Scientist: What surface does this antibody Fv cover on its target, a bacterial RelE/ParE family toxin of a type II toxin-antitoxin system? Here are the sequences, numbered sequentially along each chain.

Target: MKIVWTQLALADLDAAYNYIAASNPNAAIDIIDHIEKALDQLIKYPEIGQFCRFPGTRELIITRTPFIIPYRVQADQIEILAIIHGARRWSDKL

Starting design: VH: EVQLVESGGGLVKPGGSLKLSCAASGFDFSIKGMSWVRQTPEKRLEWVAMIRLATSQKYYPDSVKGRFTISRDNAKNTLYLQMSSLRSEDTAMYYCARTQKELGLDYWGQGTLVTVSS VL: DIQMTQSPASQSASLGESVTITCLASQTIGNSLAWYQQKPGKSPQLLIYAASNLADGVPSRFSGSGSGTKFSFKISSLQAEDFVSYYCQQNNLGRFTFGGGTKLEIK

Computed backbone of the complex, before any changes:
Amino acid sequence: MKIVWTQLALADLDAAYNYIAASNPNAAIDIIDHIEKALDQLIKYPEIGQFCRFPGTRELIITRTPFIIPYRVQADQIEILAIIHGARRWSDKL
Amino acid sequence: EVQLVESGGGLVKPGGSLKLSCAASGFDFSIKGMSWVRQTPEKRLEWVAMIRLATSQKYYPDSVKGRFTISRDNAKNTLYLQMSSLRSEDTAMYYCARTQKELGLDYWGQGTLVTVSS
Amino acid sequence: DIQMTQSPASQSASLGESVTITCLASQTIGNSLAWYQQKPGKSPQLLIYAASNLADGVPSRFSGSGSGTKFSFKISSLQAEDFVSYYCQQNNLGRFTFGGGTKLEIK
Repeated sequence: MKIVWTQLALADLDAAYNYIAASNPNAAIDIIDHIEKALDQLIKYPEIGQFCRFPGTRELIITRTPFIIPYRVQADQIEILAIIHGARRWSDKL
Repeated sequence: EVQLVESGGGLVKPGGSLKLSCAASGFDFSIKGMSWVRQTPEKRLEWVAMIRLATSQKYYPDSVKGRFTISRDNAKNTLYLQMSSLRSEDTAMYYCARTQKELGLDYWGQGTLVTVSS
Repeated sequence: DIQMTQSPASQSASLGESVTITCLASQTIGNSLAWYQQKPGKSPQLLIYAASNLADGVPSRFSGSGSGTKFSFKISSLQAEDFVSYYCQQNNLGRFTFGGGTKLEIK
């Protein structure tokens, strides 16, 4: 399984990092570490996330962070669709 | 198997520029941190750049800050180091390495030699 | 940046002996320390991460300990292939620094 990033998801990742790093650089580093570890697990277990509102789409909850990653599994790829702060509604991104 | 292959080293005069490449295979490049580390003729190891999966997350030591730029192309599984304003003390073997916070630098390439000399 | 002071710079020992190499950090780094082996003409290889965890495939005769500012690396029962160079590295906060290295030579 290979991770493929949408442009929105890459922008979300940079935005999340930069927003947090402005006031707490250590917390920003920690969040990226948790996301990386979660994506390593997603490669091993592509169906670990829960189904969400959109058909064929799952969401991965990033433990010890406020972030959720909507994704879908297609053939041999895992497509990362966005990175969403858990207080935001799905419709705001998708 | 994880493979990292550096290229682009060579001889350059002081004040010159050079761009190094590192071709990665055997792992998901897009989710891993990557670093450039150099080894001087005196066998000192010096970290010179790191980039994470958040591509705005780039780090440099003061010795190269403003002169070196790390970048990545996830579509090509390639890491880059753009070097400018080169000095004789930048002469070294340049390695690319896969970076994980808890593991450090867990895989290294073979290196590419950069020589800065008049 | 955090300076790493590695000692000794060189060490002679015989097969089957044990040796200890020390690294001092200029400020606390928790357990964010790695140890590398470098054979002549090769790139470094990770031996130990997070101060004390063996990397995959590393023989159990290698061990690491310490936290904060003082770290130790030990090789028990030296084998012929162990007489090479070793480096420590702190990896705190995304900025890395290396110790000066230790060359291990056979008596």

Colleague: It covers the N-terminal strand and two helices, where hydrophobic side chains mix with acidic ones. Every structure, gain, loss and neutral effect here is a computational estimate, not a measurement. Each round makes one swap in the parent sequence, the best design so far.

Scientist: Is predicted binding diminished in the heavy K32N variant?

Colleague: Yes, greatly. Heavy Lys32, in CDR-H1, forms a salt bridge with target Asp40. With the shorter, neutral asparagine, no reliable pose emerges, suggesting that this charge pair helps anchor the binder.

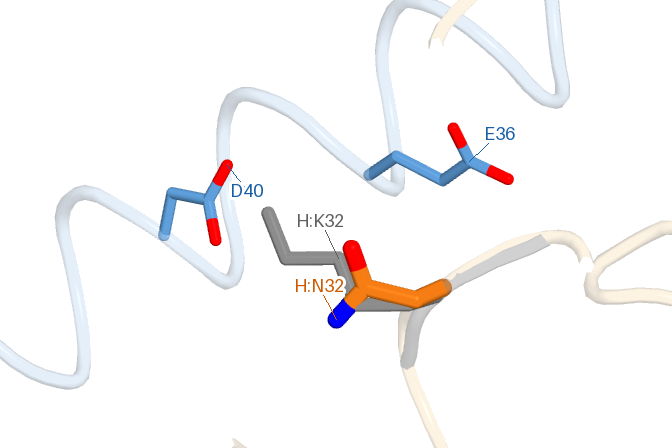
Heavy K32N near target Glu36 and Asp40, with the old side chain gray, the new one orange and target residues blue. These views use one predicted model apiece and draw its polar contacts as dashes; the description keeps to bonds found in a majority of the models.

Scientist: What happens to modelled binding if we go with heavy R52E?

Colleague: It gets much weaker. Heavy Arg52, in CDR-H2, lies against target Ile32 and forms salt bridges with Asp33 and Glu36. Glutamate is probably repelled by those acids, and the variant has no convincing placement.

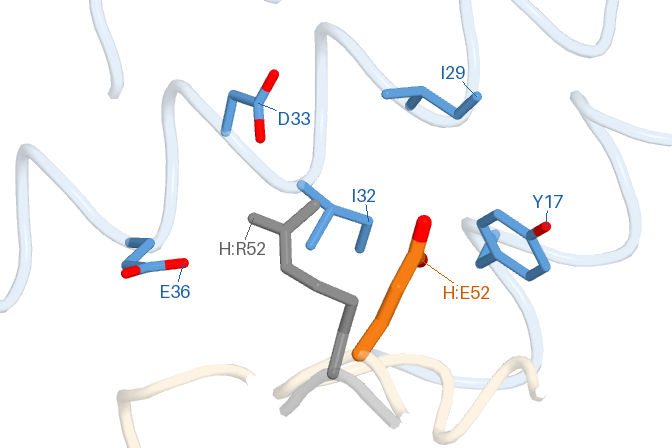
Heavy R52E, laid onto the earlier design's pose, near target Ile32, Asp33 and Glu36.

Scientist: Does heavy E102D weaken or strengthen the predicted grip?

Colleague: Neither; it is essentially unchanged. Neither acid makes lasting target contact from this CDR-H3 position, so shortening it apparently matters little. The parent sequence stays.

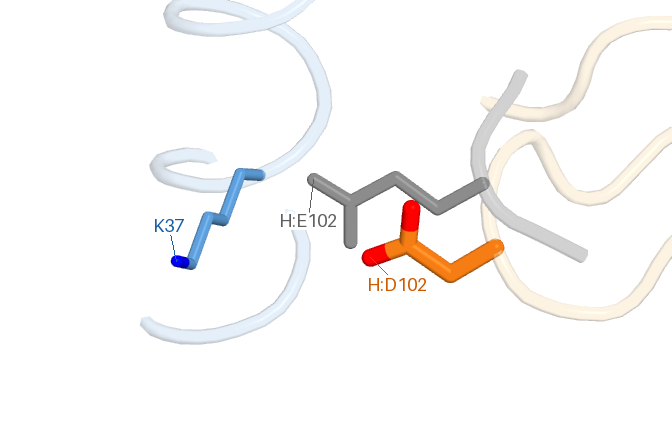
Heavy E102D with target Lys37.

Scientist: True or false: heavy Q57I would cost some predicted binding.

Colleague: False; binding is roughly retained. Like glutamine, isoleucine rests against target Tyr17 and Ile32 from CDR-H2, although heavy Ser56 loses its hydrogen bond to target Asn18. With no clear gain, glutamine stays.

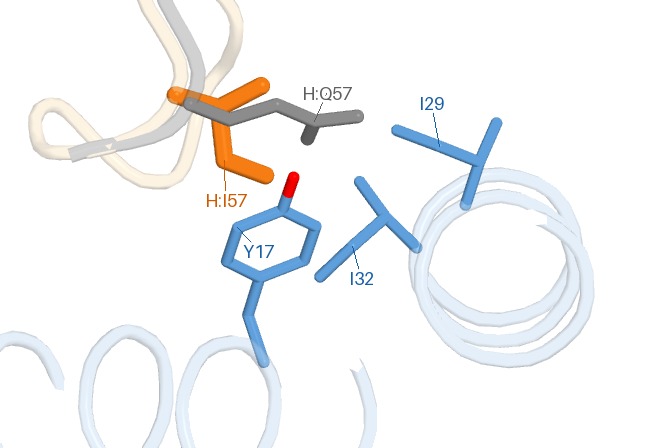
Heavy Q57I beside target Tyr17, Ile29 and Ile32.

Scientist: Is computed binding diminished with heavy A54L?

Colleague: Yes, sharply. Heavy Ala54, in CDR-H2, nestles against target Leu13 and Tyr17. Leucine leaves the pose uncertain, perhaps because there is room for little more than a methyl group.

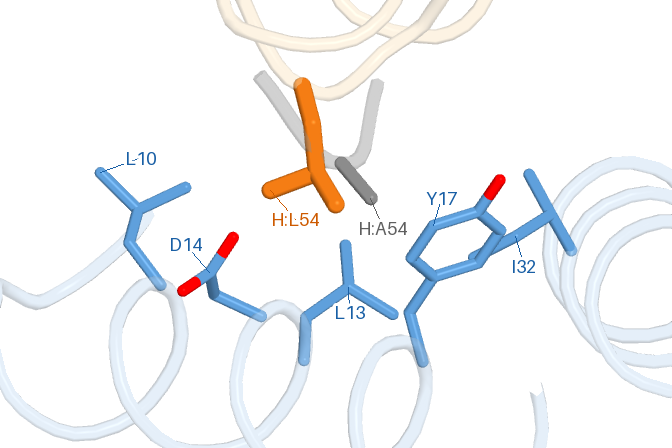
Heavy A54L among target Leu10, Leu13, Asp14 and Tyr17.

Scientist: What happens in the predictions with heavy S56H?

Colleague: Binding gets weaker. Heavy Ser56 hydrogen-bonds to target Asp14 and Asn18. Histidine touches Asp14 and keeps one bond to it, but loses the backbone bond and the link to Asn18. CDR-H1 also loses contacts with target Ile3 and Trp5, so the ring may shift the binder.

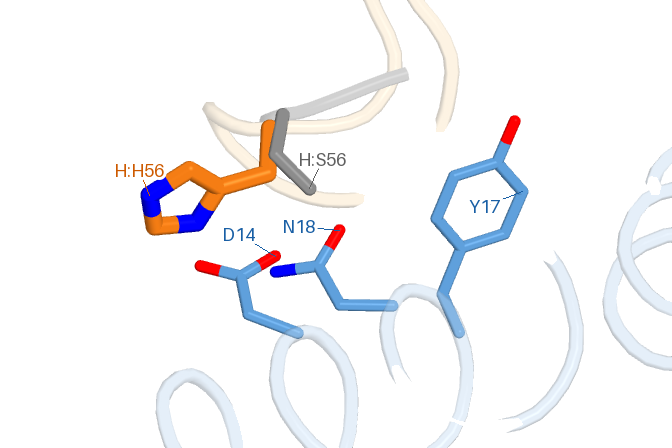
Heavy S56H beside target Asp14, Tyr17 and Asn18.

Scientist: Does heavy I31Y weaken or strengthen the modelled grip?

Colleague: It weakens it. Heavy Ile31, in CDR-H1, sits against target Ile3, Trp5, Leu39 and Asp40. Tyrosine reaches Glu36 and Ile43 and hydrogen-bonds to Asp40, but gives up Trp5, while heavy Asp28 loses target Ile43. A compact aliphatic group seems to fit better.

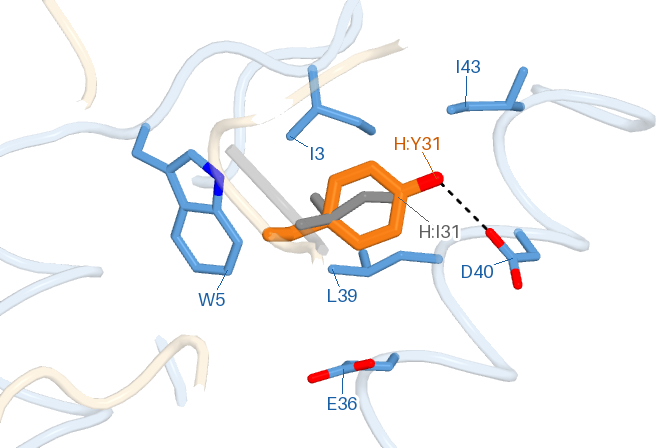
Heavy I31Y among target Ile3, Trp5, Leu39, Asp40 and Ile43.

Scientist: True or false: heavy A54Y is expected to cost binding.

Colleague: True, and the predicted loss is large. Replacing the methyl group against target Leu13 and Tyr17 with a ring leaves no dependable pose. As with leucine, crowding is the likely cause.

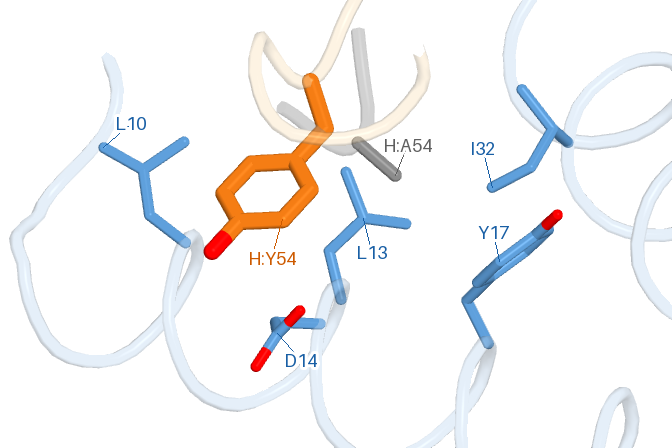
Heavy A54Y among target Leu10, Leu13, Asp14 and Tyr17.

Scientist: Is predicted binding diminished in the light G94N variant?

Colleague: No, it is enhanced. Light Gly94, in CDR-L3, has no stable target contact, whereas asparagine just brushes target Ile29. So faint a contact hardly explains the gain, though replacing glycine might also steady the loop. The swap joins the parent sequence.

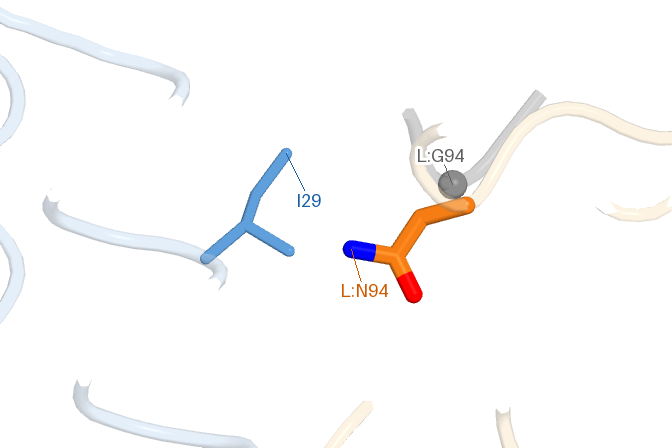
Light G94N beside target Ile29.

Scientist: What happens to computed binding with heavy K101R?

Colleague: It is roughly unchanged. Heavy Lys101, in CDR-H3, forms a salt bridge with target Asp33. Arginine keeps that, adds one to Asp30 and touches Ile29, while heavy Glu102 pairs with target Lys37. But heavy Leu53 loses target Leu13 and Ile32, which may cancel the benefit. Lysine stays.

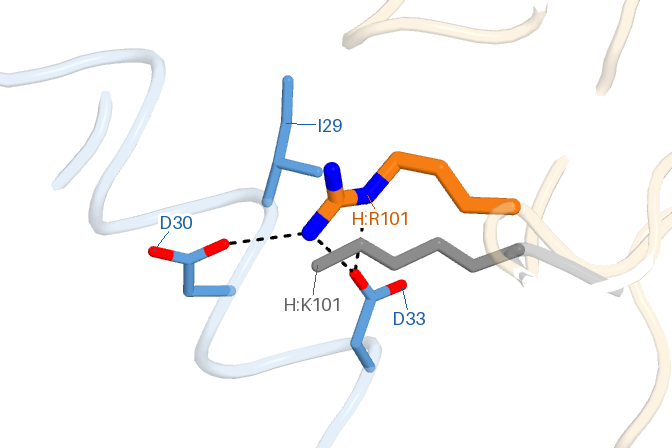
Heavy K101R near target Ile29, Asp30 and Asp33.

Scientist: Does heavy Q57N weaken or strengthen the expected grip?

Colleague: It weakens it. The shorter asparagine touches and hydrogen-bonds to target Tyr17, but misses Ile32, which heavy Leu53 also loses. A new salt bridge from heavy Lys101 to target Asp30 apparently cannot make up for the lost hydrophobic contact.

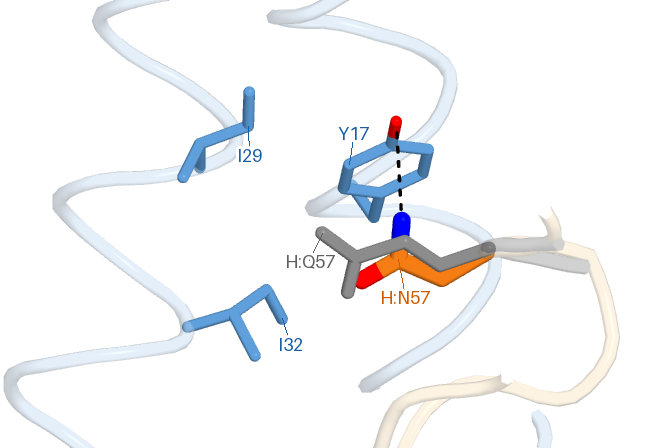
Heavy Q57N beside target Tyr17, Ile29 and Ile32.

Scientist: True or false: heavy I31H would cost modelled binding.

Colleague: True. In this parent sequence, heavy Ile31 touches target Ile3, Trp5, Leu39, Asp40 and Ile43. Histidine packs only against Leu39. It hydrogen-bonds to Asp40, and heavy Ser30 gains a bond to target Ile3's backbone, but as with tyrosine, polar bonds seem a poor trade for isoleucine's fit.

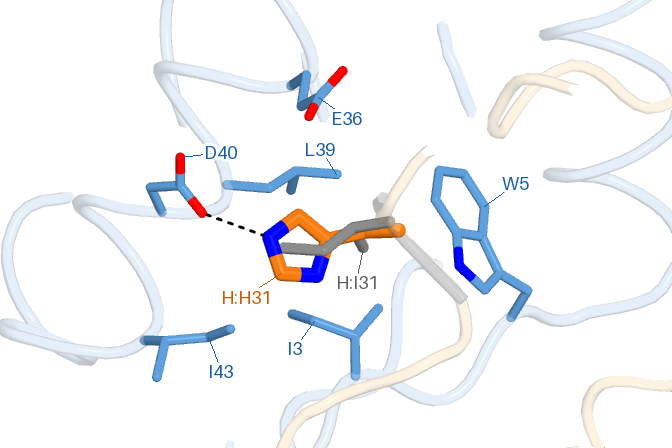
Heavy I31H among target Ile3, Trp5, Leu39, Asp40 and Ile43.

Scientist: Is predicted binding diminished with heavy L53I?

Colleague: No, it is enhanced. Both CDR-H2 side chains lie against target Leu13, Ile32 and Glu36, and heavy Ile31 loses its contact with target Asp40. The contacts don't explain the gain; isoleucine's branching may simply fit better. It enters the parent sequence.

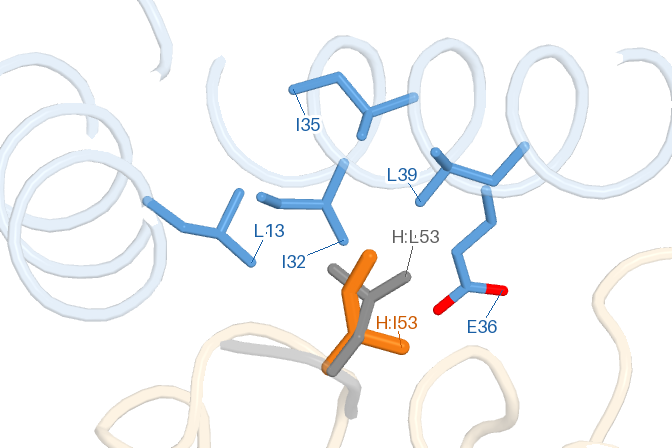
Heavy L53I among target Leu13, Ile32, Ile35, Glu36 and Leu39.

Scientist: What happens to modelled binding if we go with heavy Y59R?

Colleague: It drops. Heavy Tyr59, in CDR-H2, only grazes target Tyr17 and Ile29. Arginine hydrogen-bonds to Tyr17, but heavy Gln57 loses target Ile32 and light Asn94 loses target Ile29. The aromatic ring may help its neighbours stay seated.

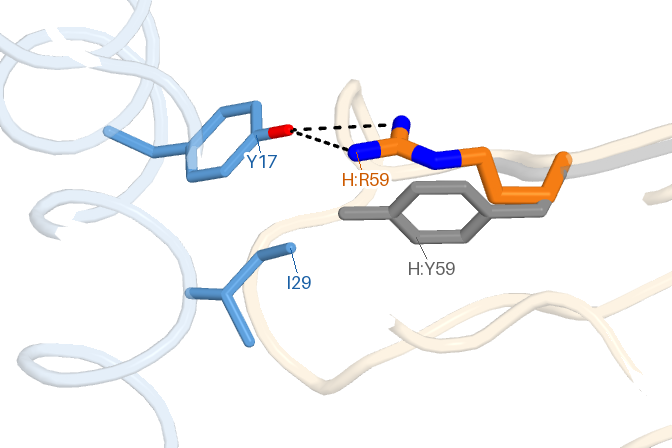
Heavy Y59R beside target Tyr17 and Ile29.

Scientist: Does heavy Q57V weaken or strengthen the computed grip?

Colleague: It weakens it. Valine keeps target Tyr17 but misses Ile32. Heavy Tyr59 settles against target Ile29, yet heavy Ile53, Ala54 and Thr55 lose contacts with target Ile32, Tyr17 and Asp14, respectively. Reach seems to matter more than polarity here, since glutamine and isoleucine touch Ile32 while asparagine and valine fall short.

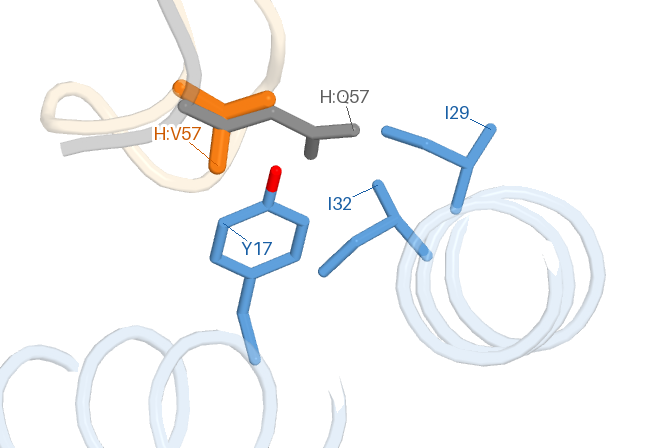
Heavy Q57V beside target Tyr17, Ile29 and Ile32.

Scientist: True or false: heavy D28N would cost predicted binding.

Colleague: False; it gains binding. Heavy Asp28, in CDR-H1, hydrogen-bonds to target Ile3's backbone and touches Ile3 and Ile43. Asparagine keeps all that, bonds to Met1's backbone and contacts Lys2, while heavy Ile31 regains target Trp5. Unlike aspartate, the amide can donate hydrogen bonds as well as accept them, which probably suits an exposed backbone. The swap is kept.

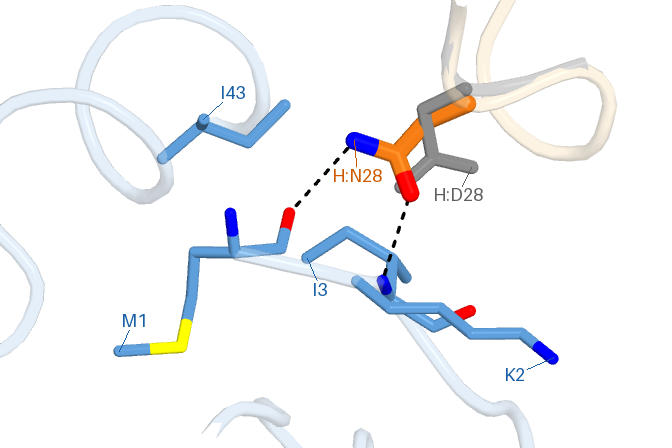
Heavy D28N beside target Met1, Lys2, Ile3 and Ile43.

Scientist: Which design comes out best overall?

Colleague: The one carrying heavy D28N+L53I and light G94N. Its interface is modelled with confidence, and it is predicted to bind far better than the start.

Final design: VH: EVQLVESGGGLVKPGGSLKLSCAASGFNFSIKGMSWVRQTPEKRLEWVAMIRIATSQKYYPDSVKGRFTISRDNAKNTLYLQMSSLRSEDTAMYYCARTQKELGLDYWGQGTLVTVSS VL: DIQMTQSPASQSASLGESVTITCLASQTIGNSLAWYQQKPGKSPQLLIYAASNLADGVPSRFSGSGSGTKFSFKISSLQAEDFVSYYCQQNNLNRFTFGGGTKLEIK

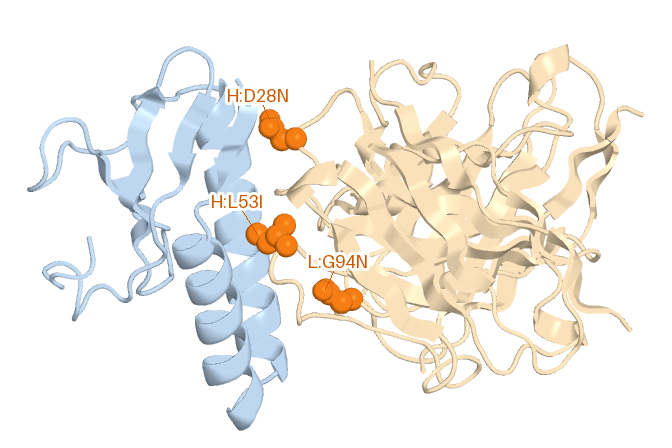
The whole final complex, with the target pale blue, the binder pale orange and side chains that differ from the start as orange spheres.

Scientist: What does this target want from a binder?

Colleague: The predictions favor positive charges at heavy 32 and 52, facing target Asp40, Asp33 and Glu36, with either lysine or arginine at heavy 101. For the hydrophobic patches, they favor isoleucine at heavy 31 and 53, a tiny side chain at 54, enough length at 57 to reach target Ile32, and tyrosine at 59. Toward the edges, they prefer neutral polar groups: asparagine at heavy 28 against the target's backbone, serine at heavy 56 for target Asp14 and Asn18, and asparagine at light 94.

They argue against removing or reversing those anchoring charges, adding bulk at heavy 54, putting rings at heavy 31 or 56, and trading close hydrophobic packing for an extra hydrogen bond.